# Mutating an antibody Fv against a Persephonella PH domain-containing protein

The target was a PH domain-containing protein from Persephonella: MFVQIDEGVYINSDMVTAVELSVVSSEPYGEIFRWAFYTNAGEKSVFFSKDFDSREEAENWFENIRFMINKG

The starting Fv, numbered sequentially along each chain, was: VH: QITLKESGPTLVKPTQTLTLTCTFSGFSLSTKMVGVSWIRQPPGKALEWLASILWNDKKYYNPSLKSRLTVTKDTSKNQVVLTMTNMDPVDTATYYCARIYPLKMAYWGQGTLVTVSS VL: DIQMTQSPSSLSTSVGDRVTITCRASQDVDILLAWYQQKPGKAPKLLIYDAITLLSGVASRFSGSGSGTDFTFTISSLQPEDVATYFCQQLWKSNTTFGQGTKLEIK

This is the structural model for those sequences.
């Protein structure tokens, strides 16, 4: 099923092969957290979630995504 | 739908102060991590970032222009205002505002050309 | 300031050709690099952010790669509507800076 992970970004949850928390730092924002979703379909093999400014928010968002996927 | 629009004078005399207003809709500056940036482009030349203001009222200025720039926001009006003092003919450019969120500028105004003539 | 140097400054090629534009940052910007298309009289249009991520609605013939200081923008098969100037931008520093642009034309 398609799940929205950012503004205008949808992934087919059935095609996701791996997920990892990605962290990048910038001067104005400090650490920015996002989830990388790896897929085995098509030319584009990685998709990023929306950005979070705390690890806790990113982890809570991901748990909600897993819950929505399991519900079906 | 997210839109931004620049408004203000199109002709300014040397030494005068320029005041530009960015009016936007479809988002709020009360939203965490959101900001608005001002960027200019002299005719035929590269884009130059001027200033940014973030949801938490943090402000950033281009160091080479910092003494001439002030950026403020009015969250209730969905407006950001740029003031640039002591205008000179070399400041003739198209001025843009854009939403930054947090590390991309996907939404830009159409731009407004400001001519500084002596 | 982080200087962004693009190469080439202009390029003339044929429809269907592969186009490659490079951008070099004067210091490490991680993956925080964007690519824009700008047509005359129009605002810049964001195509790619975080070095590799295509913005929703952007054609799949556009791609980006690189990290750190060296970045590449590619059009896999040039189309007539791709005639424009292309810019890179680093967003690692609050003082975000742009490349000088690459003017792309069709022979």
């Amino acid at each position: 099923m398609f799940v929205q992970i950012d503004e205008g970004v949808y992934i087919n949850s059935d095609m996701v092969t791996a997920v990892e928390l990605s962290v990048v730092s910038s001067e104005p924002y400090g650490e920015i957290f996002r989830w990388a979703f790896y897929t085995n379909a098509g030319e584009k093999s990685v998709f990023f979630s929306k950005d979070f400014d705390s690890r806790e928010e990113a982890e809570n968002w991901f748990e909600n995504i897993r819950f929505m996927i399991n519900k079906g | 739908q997210i839109t931004l629009k620049e408004s203000g004078p199109t002709l300014v005399k040397p030494t005068q102060t320029l005041t530009l207003t960015c009016t936007f809709s479809g988002f709020s500056l009360s939203t965490k991590m959101v900001g608005v940036s001002w960027i200019r482009q002299p005719p035929g030349k590269a884009l130059e970032w001027l200033a940014s203001i973030l949801w938490n009222d943090k402000k950033y200025y281009n160091p080479s222009l910092k003494s001439r720039l002030t950026v403020t926001k009015d969250t209730s009006k969905n407006q950001v205002v740029l003031t640039m003092t002591n205008m000179d003919p070399v400041d003739t450019a198209t001025y843009y505002c854009a939403r930054i969120y947090p590390l991309k500028m996907a939404y830009w105004g159409q731009g407004t050309l400001v001519t500084v003539s002596s | 300031d982080i200087q962004m140097t693009q190469s080439p400054s202009s390029l003339s090629t044929s429809v269907g050709d592969r186009v490659t534009i490079t951008c070099r940052a004067s210091q490490d910007v991680d993956i925080l690099l964007a690519w824009y298309q700008q047509k005359p009289g129009k605002a810049p249009k964001l195509l790619i952010y975080d070095a590799i991520t295509l913005l929703s609605g952007v054609a799949s013939r556009f791609s980006g790669s690189g990290s750190g200081t060296d970045f590449t923008f590619t059009i896999s098969s040039l189309q007539p509507e791709d005639v424009a100037t292309y810019f890179c931008q680093q967003l690692w520093k609050s003082n975000t800076t742009f490349g000088q642009g690459t003017k792309l034309e069709i022979k």

Every structure and binding outcome described here was predicted by computation, and none was measured.

## The heavy and light loops around the target's strands

Round 1 combined heavy p.Met33Arg, heavy p.Arg99Tyr and light p.Thr53Glu. The methionine had packed against target Tyr29 and Asp51 to Asp53, the arginine had formed a salt bridge with target Glu7, and the threonine had grazed target Lys44 and Phe48. With these mutations, the Fv was predicted to bind less tightly than the starting design. No reliable complex emerged, and no single mutation could be blamed.

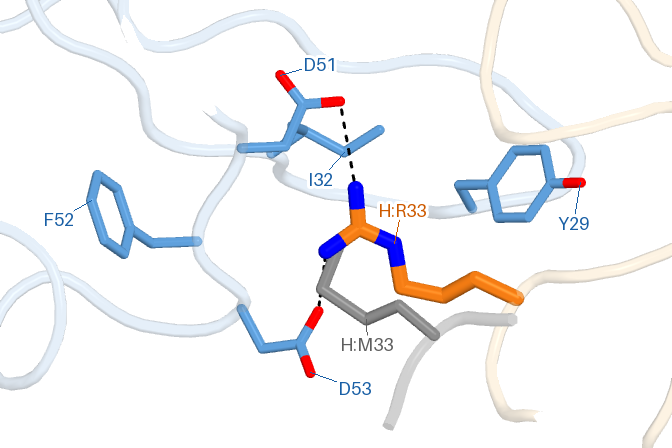
Heavy p.Met33Arg, with the old side chain gray, the new one orange, and target Tyr29, Ile32 and Asp51 to Asp53 blue. Throughout, dashed lines are the polar contacts of just the one model drawn; the text goes by what most predictions agree on, which may be fewer bonds.

Round 2 tested light p.Trp92Asn, where tryptophan had hydrogen-bonded to the backbone of target Ser25 and Glu27. When this mutation was made, predicted binding stayed about level, and the starting design remained the current lead. Asparagine kept both bonds, suggesting that they did not require a large aromatic ring.

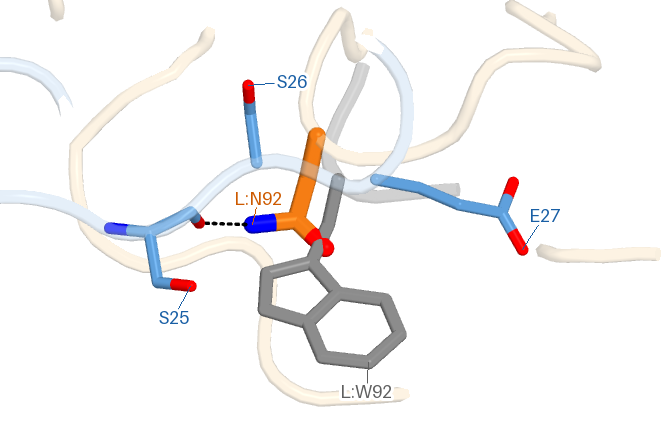
Light p.Trp92Asn beside target Ser25, Ser26 and Glu27.

Round 3 introduced heavy p.Pro102His in CDR-H3. Proline had rested against target Tyr29 and Asp51, its backbone hydrogen-bonding to the tyrosine. Following the mutation, the Fv was expected to bind less tightly. Histidine could not be placed with confidence, although its polar ring may have been a poor substitute for nonpolar packing.

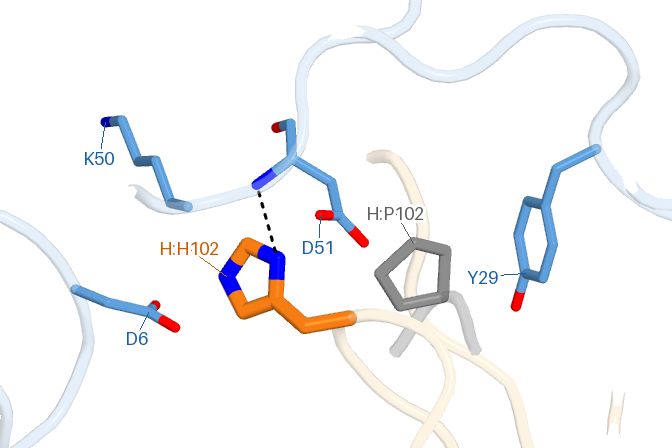
Heavy p.Pro102His with target Asp6, Tyr29, Lys50 and Asp51.

In round 4, heavy p.Leu103Trp replaced a leucine nestled among target Ser26, Tyr29 and Ile32. The mutation appeared detrimental to predicted binding. Its contacts were unresolved, but the indole may have been too bulky for this space.

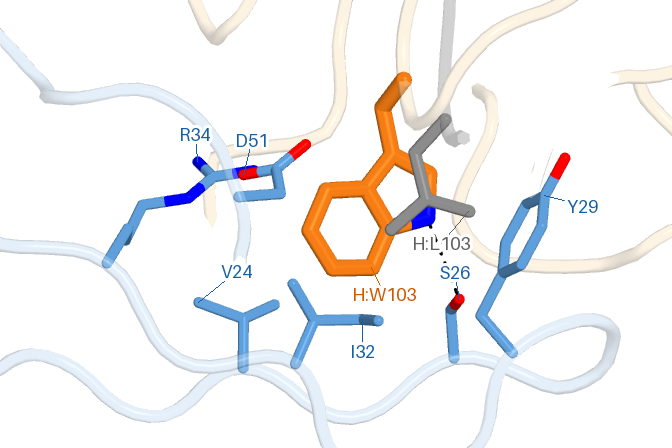
Heavy p.Leu103Trp among target Ser26, Tyr29 and Ile32.

Round 5 made light p.Leu32Ser in CDR-L1, where leucine had covered target Val24 and Ser26. With serine there, the Fv was modelled as binding less tightly. No dependable arrangement was found; a small polar side chain probably could not replace the hydrophobic contact with the valine.

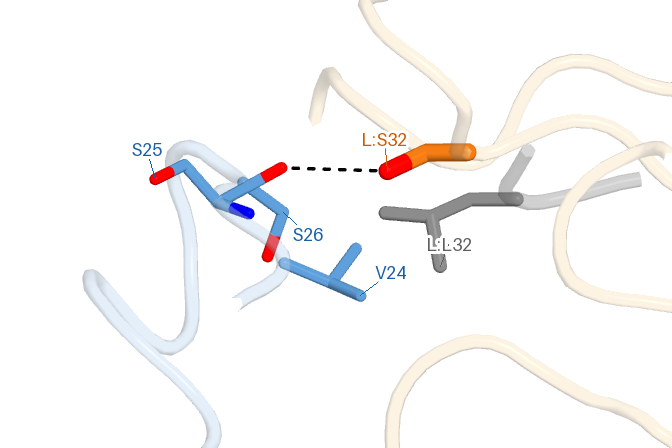
Light p.Leu32Ser opposite target Val24, Ser25 and Ser26.

## CDR-H3 and its neighbours

Round 6 paired heavy p.Arg99Pro with heavy p.Leu103Lys, replacing the partner of target Glu7 and the leucine beside target Tyr29 and Ile32. When both were made, predicted binding went down. The complex was uncertain, and a lost salt bridge, a constrained backbone or a charge in a packed site could each have contributed.

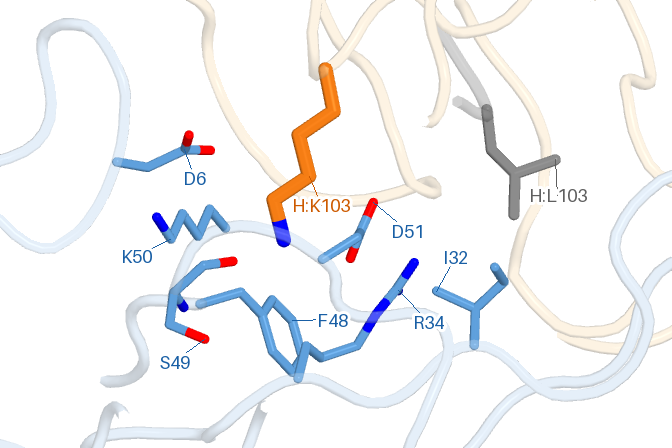
Heavy p.Leu103Lys, overlaid on the earlier design's pose, near target Ile32, Arg34 and Asp51.

Round 7 combined heavy p.Met33Tyr and heavy p.Pro102Tyr, at positions that had both contacted target Tyr29 and Asp51. Following these mutations, the Fv was expected to bind far less tightly. Neither tyrosine could be located reliably. Two large rings may have competed for one patch, but their effects were not separated.

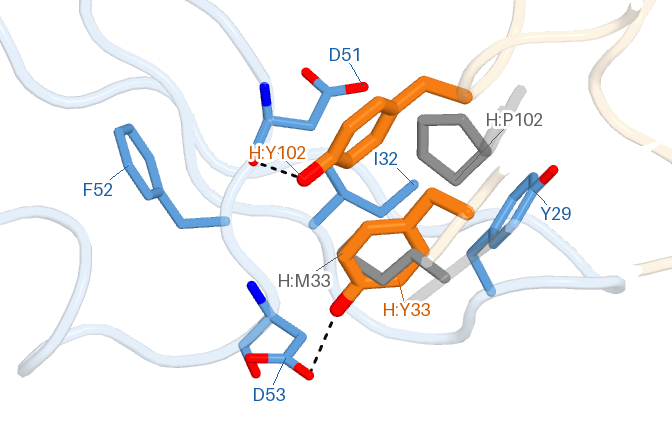
Heavy p.Met33Tyr and p.Pro102Tyr with target Tyr29, Ile32 and Asp51 to Asp53.

Round 8 tested heavy p.Leu103Asn, again removing the leucine that met target Ser26, Tyr29 and Ile32. The mutation appeared inconsequential for predicted binding and was not kept. Asparagine only brushed target Arg34 and Asp51. Heavy Pro102 lost its bond to target Tyr29, while heavy Tyr101 gained one to the backbone of target Asp51, perhaps offsetting the losses.

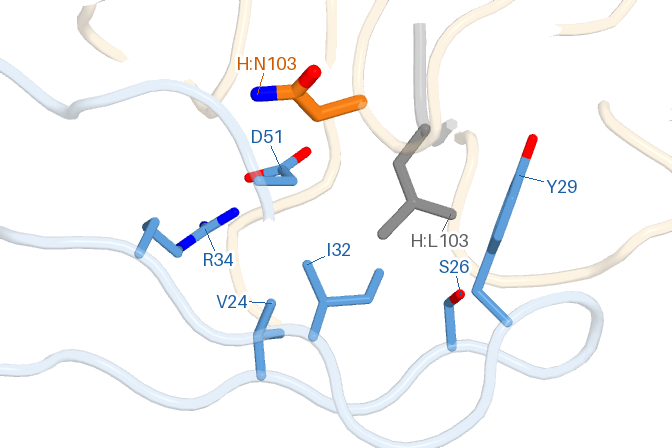
Heavy p.Leu103Asn near target Ser26, Tyr29, Ile32, Arg34 and Asp51.

Round 9 joined heavy p.Pro102Phe to light p.Lys93Ser. The proline had lain against target Tyr29 and Asp51, whereas the lysine had scarcely reached target Glu27 and Pro28. With this pair, the Fv was predicted to bind more tightly, and it became the current lead. Phenylalanine spread across target Ile32, Asp51, Phe52 and Asp53, while serine remained peripheral. Light Ile31 and Ser94 gained packing on target Val24 and Glu27, respectively, although heavy Lys32 lost its salt bridge to target Glu57. The broad aromatic contact was a plausible cause, but neither mutation was tested alone.

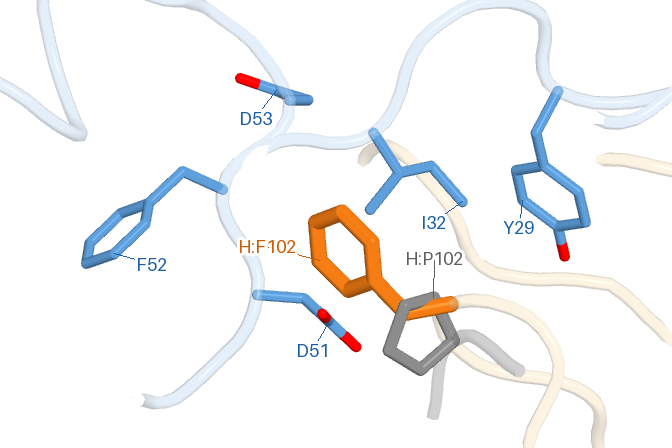
Heavy p.Pro102Phe with target Tyr29, Ile32 and Asp51 to Asp53.

Round 10 made heavy p.Met33Gly, p.Gly35Val and p.Leu103Pro. The methionine had contacted target Tyr29 and Asp53, and the leucine target Ser26, Tyr29 and Ile32; the glycine had no consistent partner. When all three were made, computed binding fell sharply below that of the current lead. No convincing complex formed. Because glycine and proline strongly influence backbone geometry, altered loop shapes may have compounded lost packing.

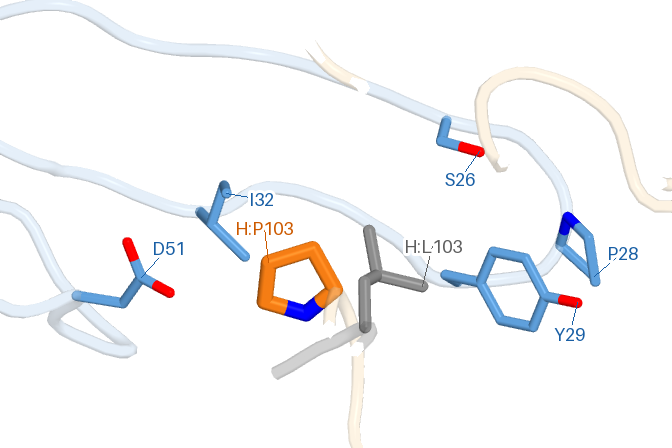
Heavy p.Leu103Pro near target Ser26, Pro28, Tyr29 and Ile32.

Round 11 paired heavy p.Tyr101Trp with light p.Leu32Asn. The tyrosine had skimmed target Tyr29, and the leucine had packed against target Val24 and Ser26. Following these mutations, the Fv was expected to bind much less tightly. Its placement was unclear. As in round 5, a polar replacement for the leucine may have been costly, although the tryptophan could have shared responsibility.

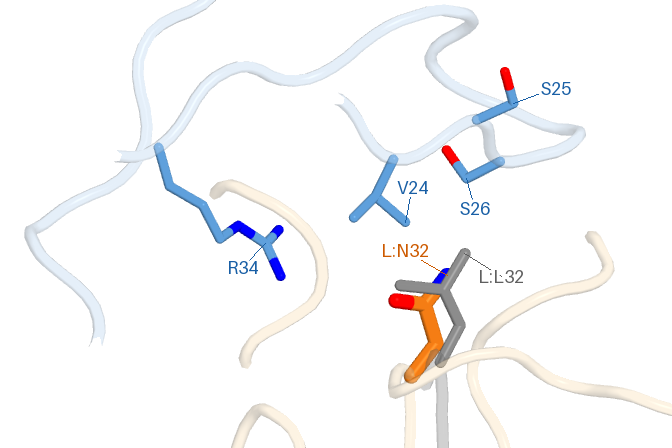
Light p.Leu32Asn with target Val24 to Ser26 and Arg34.

## The CDR-L2 edge and the central contacts

Round 12 tested light p.Thr53Ser, at a position in glancing contact with target Lys44 and Phe48. The mutation appeared beneficial to predicted binding and joined the current lead. Serine touched the same residues just as lightly, so the contacts did not explain the benefit of removing a methyl group.

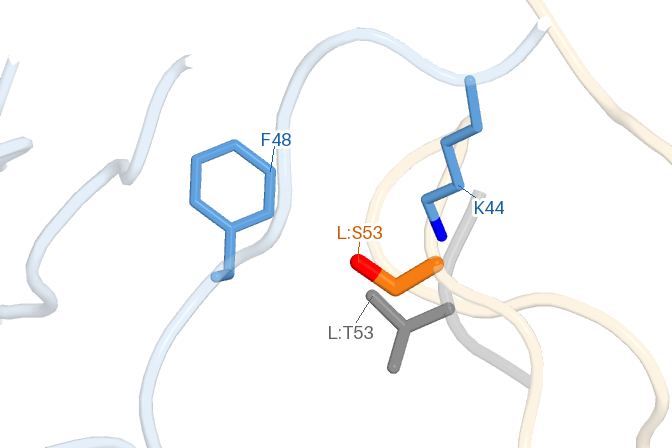
Light p.Thr53Ser beside target Lys44 and Phe48.

Round 13 combined light p.Tyr49Trp, p.Ser56Glu and p.Trp92Tyr. The framework tyrosine had hydrogen-bonded to target Asp6, the serine had rested on target Gly8, and the tryptophan had bonded to target Ser25 and Glu27. With these mutations, the Fv was modelled as binding less tightly. The bonds to target Asp6 and Ser25 disappeared, and the new glutamate approached target Glu7. Lost hydrogen bonds and charge repulsion were both plausible penalties.

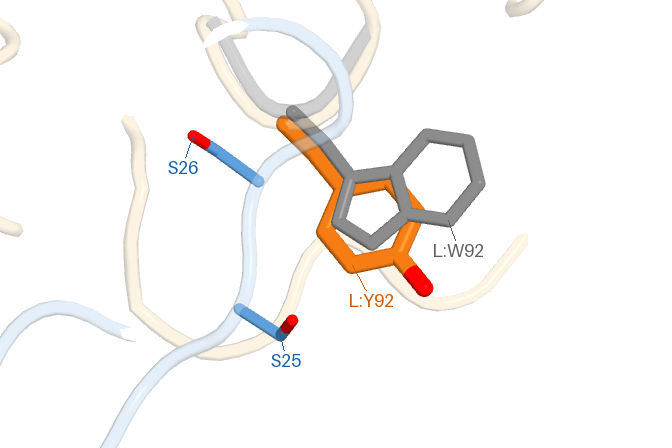
Light p.Trp92Tyr beside target Ser25 and Ser26.

In round 14, heavy p.Phe102Ile replaced the ring lying across target Ile32 and Asp51 to Asp53. When this mutation was made, predicted binding dropped steeply. No trustworthy pose remained. Hydrophobicity alone seemed insufficient, probably because branched isoleucine lacked the reach and flat face of phenylalanine.

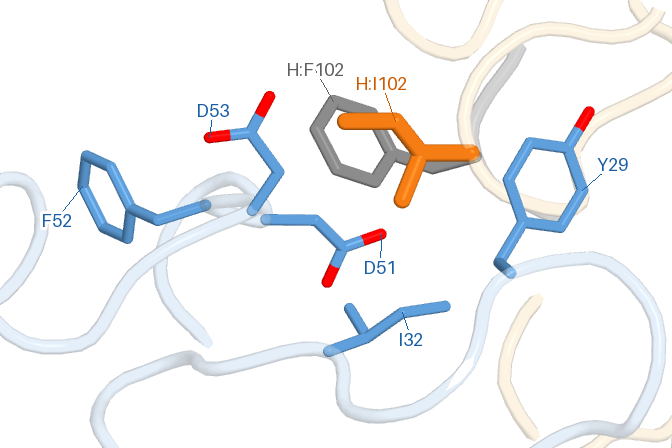
Heavy p.Phe102Ile with target Tyr29, Ile32 and Asp51 to Asp53.

Round 15 brought together heavy p.Leu54Phe, light p.Ser53Glu and light p.Leu54Trp. The old contacts were all faint: heavy Leu54 with target Pro28 and Tyr29, light Ser53 with target Lys44 and Phe48, and light Leu54 with target Lys44. Following these mutations, the Fv was expected to bind far less tightly. Yet each new side chain packed against the target, and the glutamate formed a salt bridge with target Lys44. Meanwhile, light Leu32 lost its packing on target Ser26, and light Trp92 its bond to target Ser25. The additions may have displaced more useful contacts, though this hardly explained so large a decline.

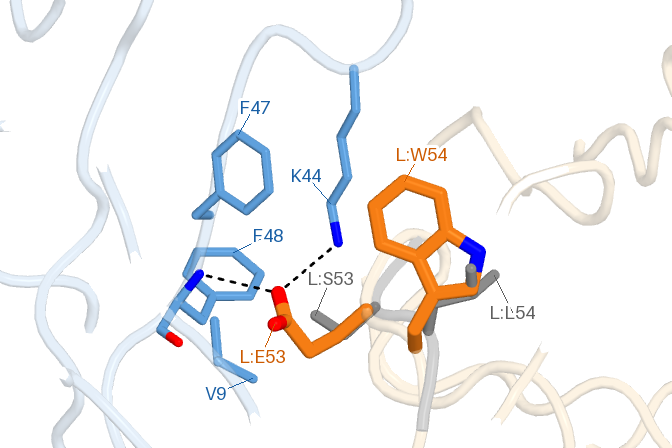
Light p.Ser53Glu and p.Leu54Trp near target Val9, Lys44, Phe47 and Phe48.

## The loops facing target Ser25 to Tyr29

Round 16 paired heavy p.Met33His with heavy p.Trp55Ile. Both original residues had pressed against target Tyr29, and the methionine also against target Asp53. The pair appeared strongly detrimental to predicted binding. Histidine preserved those contacts and added a hydrogen bond to target Asp53, but isoleucine made no lasting contact. Heavy Lys32 also lost packing on target Asp53, and light Trp92 its bond to target Ser25. Uncovering the target tyrosine may have mattered, although neither mutation was isolated.

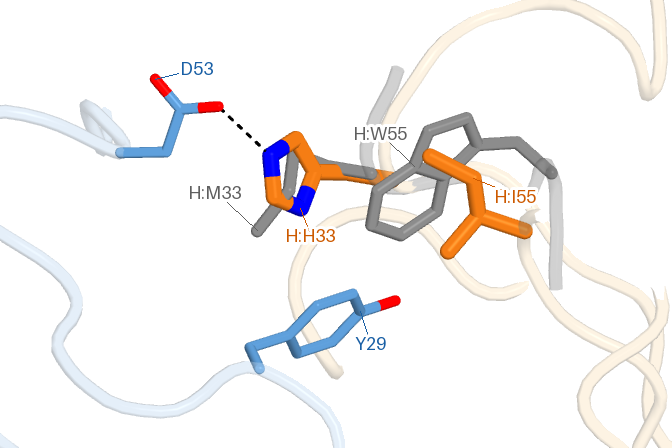
Heavy p.Met33His and p.Trp55Ile with target Tyr29 and Asp53.

Round 17 combined heavy p.Leu103Asn, light p.Trp92Lys and light p.Ser94Tyr. The leucine had contacted target Ser26, Tyr29 and Ile32, the tryptophan had bonded to target Ser25 and Glu27, and the serine had bonded to target Glu27 while touching target Pro28. With these mutations, the Fv was predicted to bind more tightly, and it became the current lead. Asparagine packed against target Tyr29, and lysine preserved both bonds. Tyrosine gave up a side-chain bond to target Glu27 but kept the backbone bond and packing, while heavy Phe102 gained a backbone bond to target Tyr29. Since the asparagine alone had been neutral in an earlier background, the gain probably involved the light mutations or the combination.

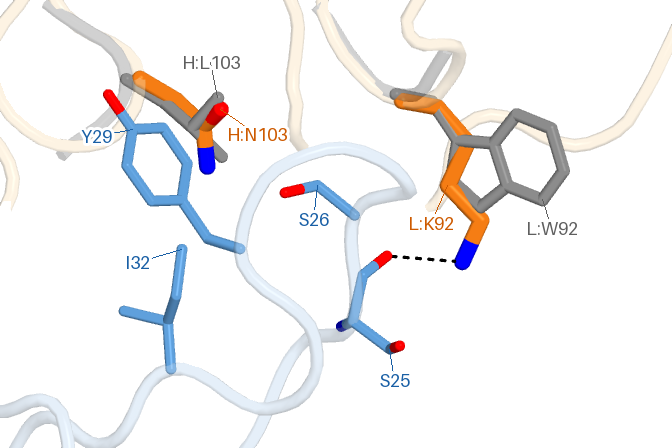
Light p.Trp92Lys and heavy p.Leu103Asn with target Ser25, Ser26, Tyr29 and Ile32.

## The interface as a whole

The best design overall came from round 17: VH: QITLKESGPTLVKPTQTLTLTCTFSGFSLSTKMVGVSWIRQPPGKALEWLASILWNDKKYYNPSLKSRLTVTKDTSKNQVVLTMTNMDPVDTATYYCARIYFNKMAYWGQGTLVTVSS VL: DIQMTQSPSSLSTSVGDRVTITCRASQDVDILLAWYQQKPGKAPKLLIYDAISLLSGVASRFSGSGSGTDFTFTISSLQPEDVATYFCQQLKSYNTTFGQGTKLEIK

It carried heavy p.Pro102Phe and p.Leu103Asn with light p.Thr53Ser, p.Trp92Lys, p.Lys93Ser and p.Ser94Tyr. It was predicted to bind far better than the starting Fv, with moderate confidence in the modelled interface.

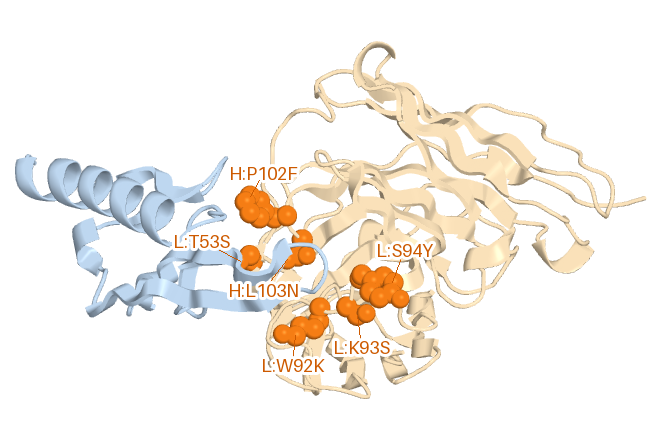
The whole final complex, with the target pale blue, the Fv pale orange and side chains differing from the start as orange spheres.

The predictions favored a binder that covered target Val24 to Tyr29 together with target Ile32 and Asp51 to Asp53. Phenylalanine suited heavy position 102, alongside heavy Met33 and Trp55 around target Tyr29 and hydrophobic light Leu32 against target Val24. Heavy position 103 accepted the moderately sized leucine or asparagine. Light position 92 tolerated different side chains in designs that preserved its bonds to the target backbone, and small serine was preferred at light position 53. Salt bridges from heavy Lys32 to target Asp53 and from light Asp50 to target Arg34 persisted, but were never tested directly.

The predictions disfavored histidine or isoleucine at heavy position 102, tryptophan at heavy position 103 and small polar residues at light position 32. Less certainly, because the mutations came in groups, they argued against replacing heavy Met33, placing an acid near target Glu7 or enlarging the CDR-L2 edge, even when doing so added contacts.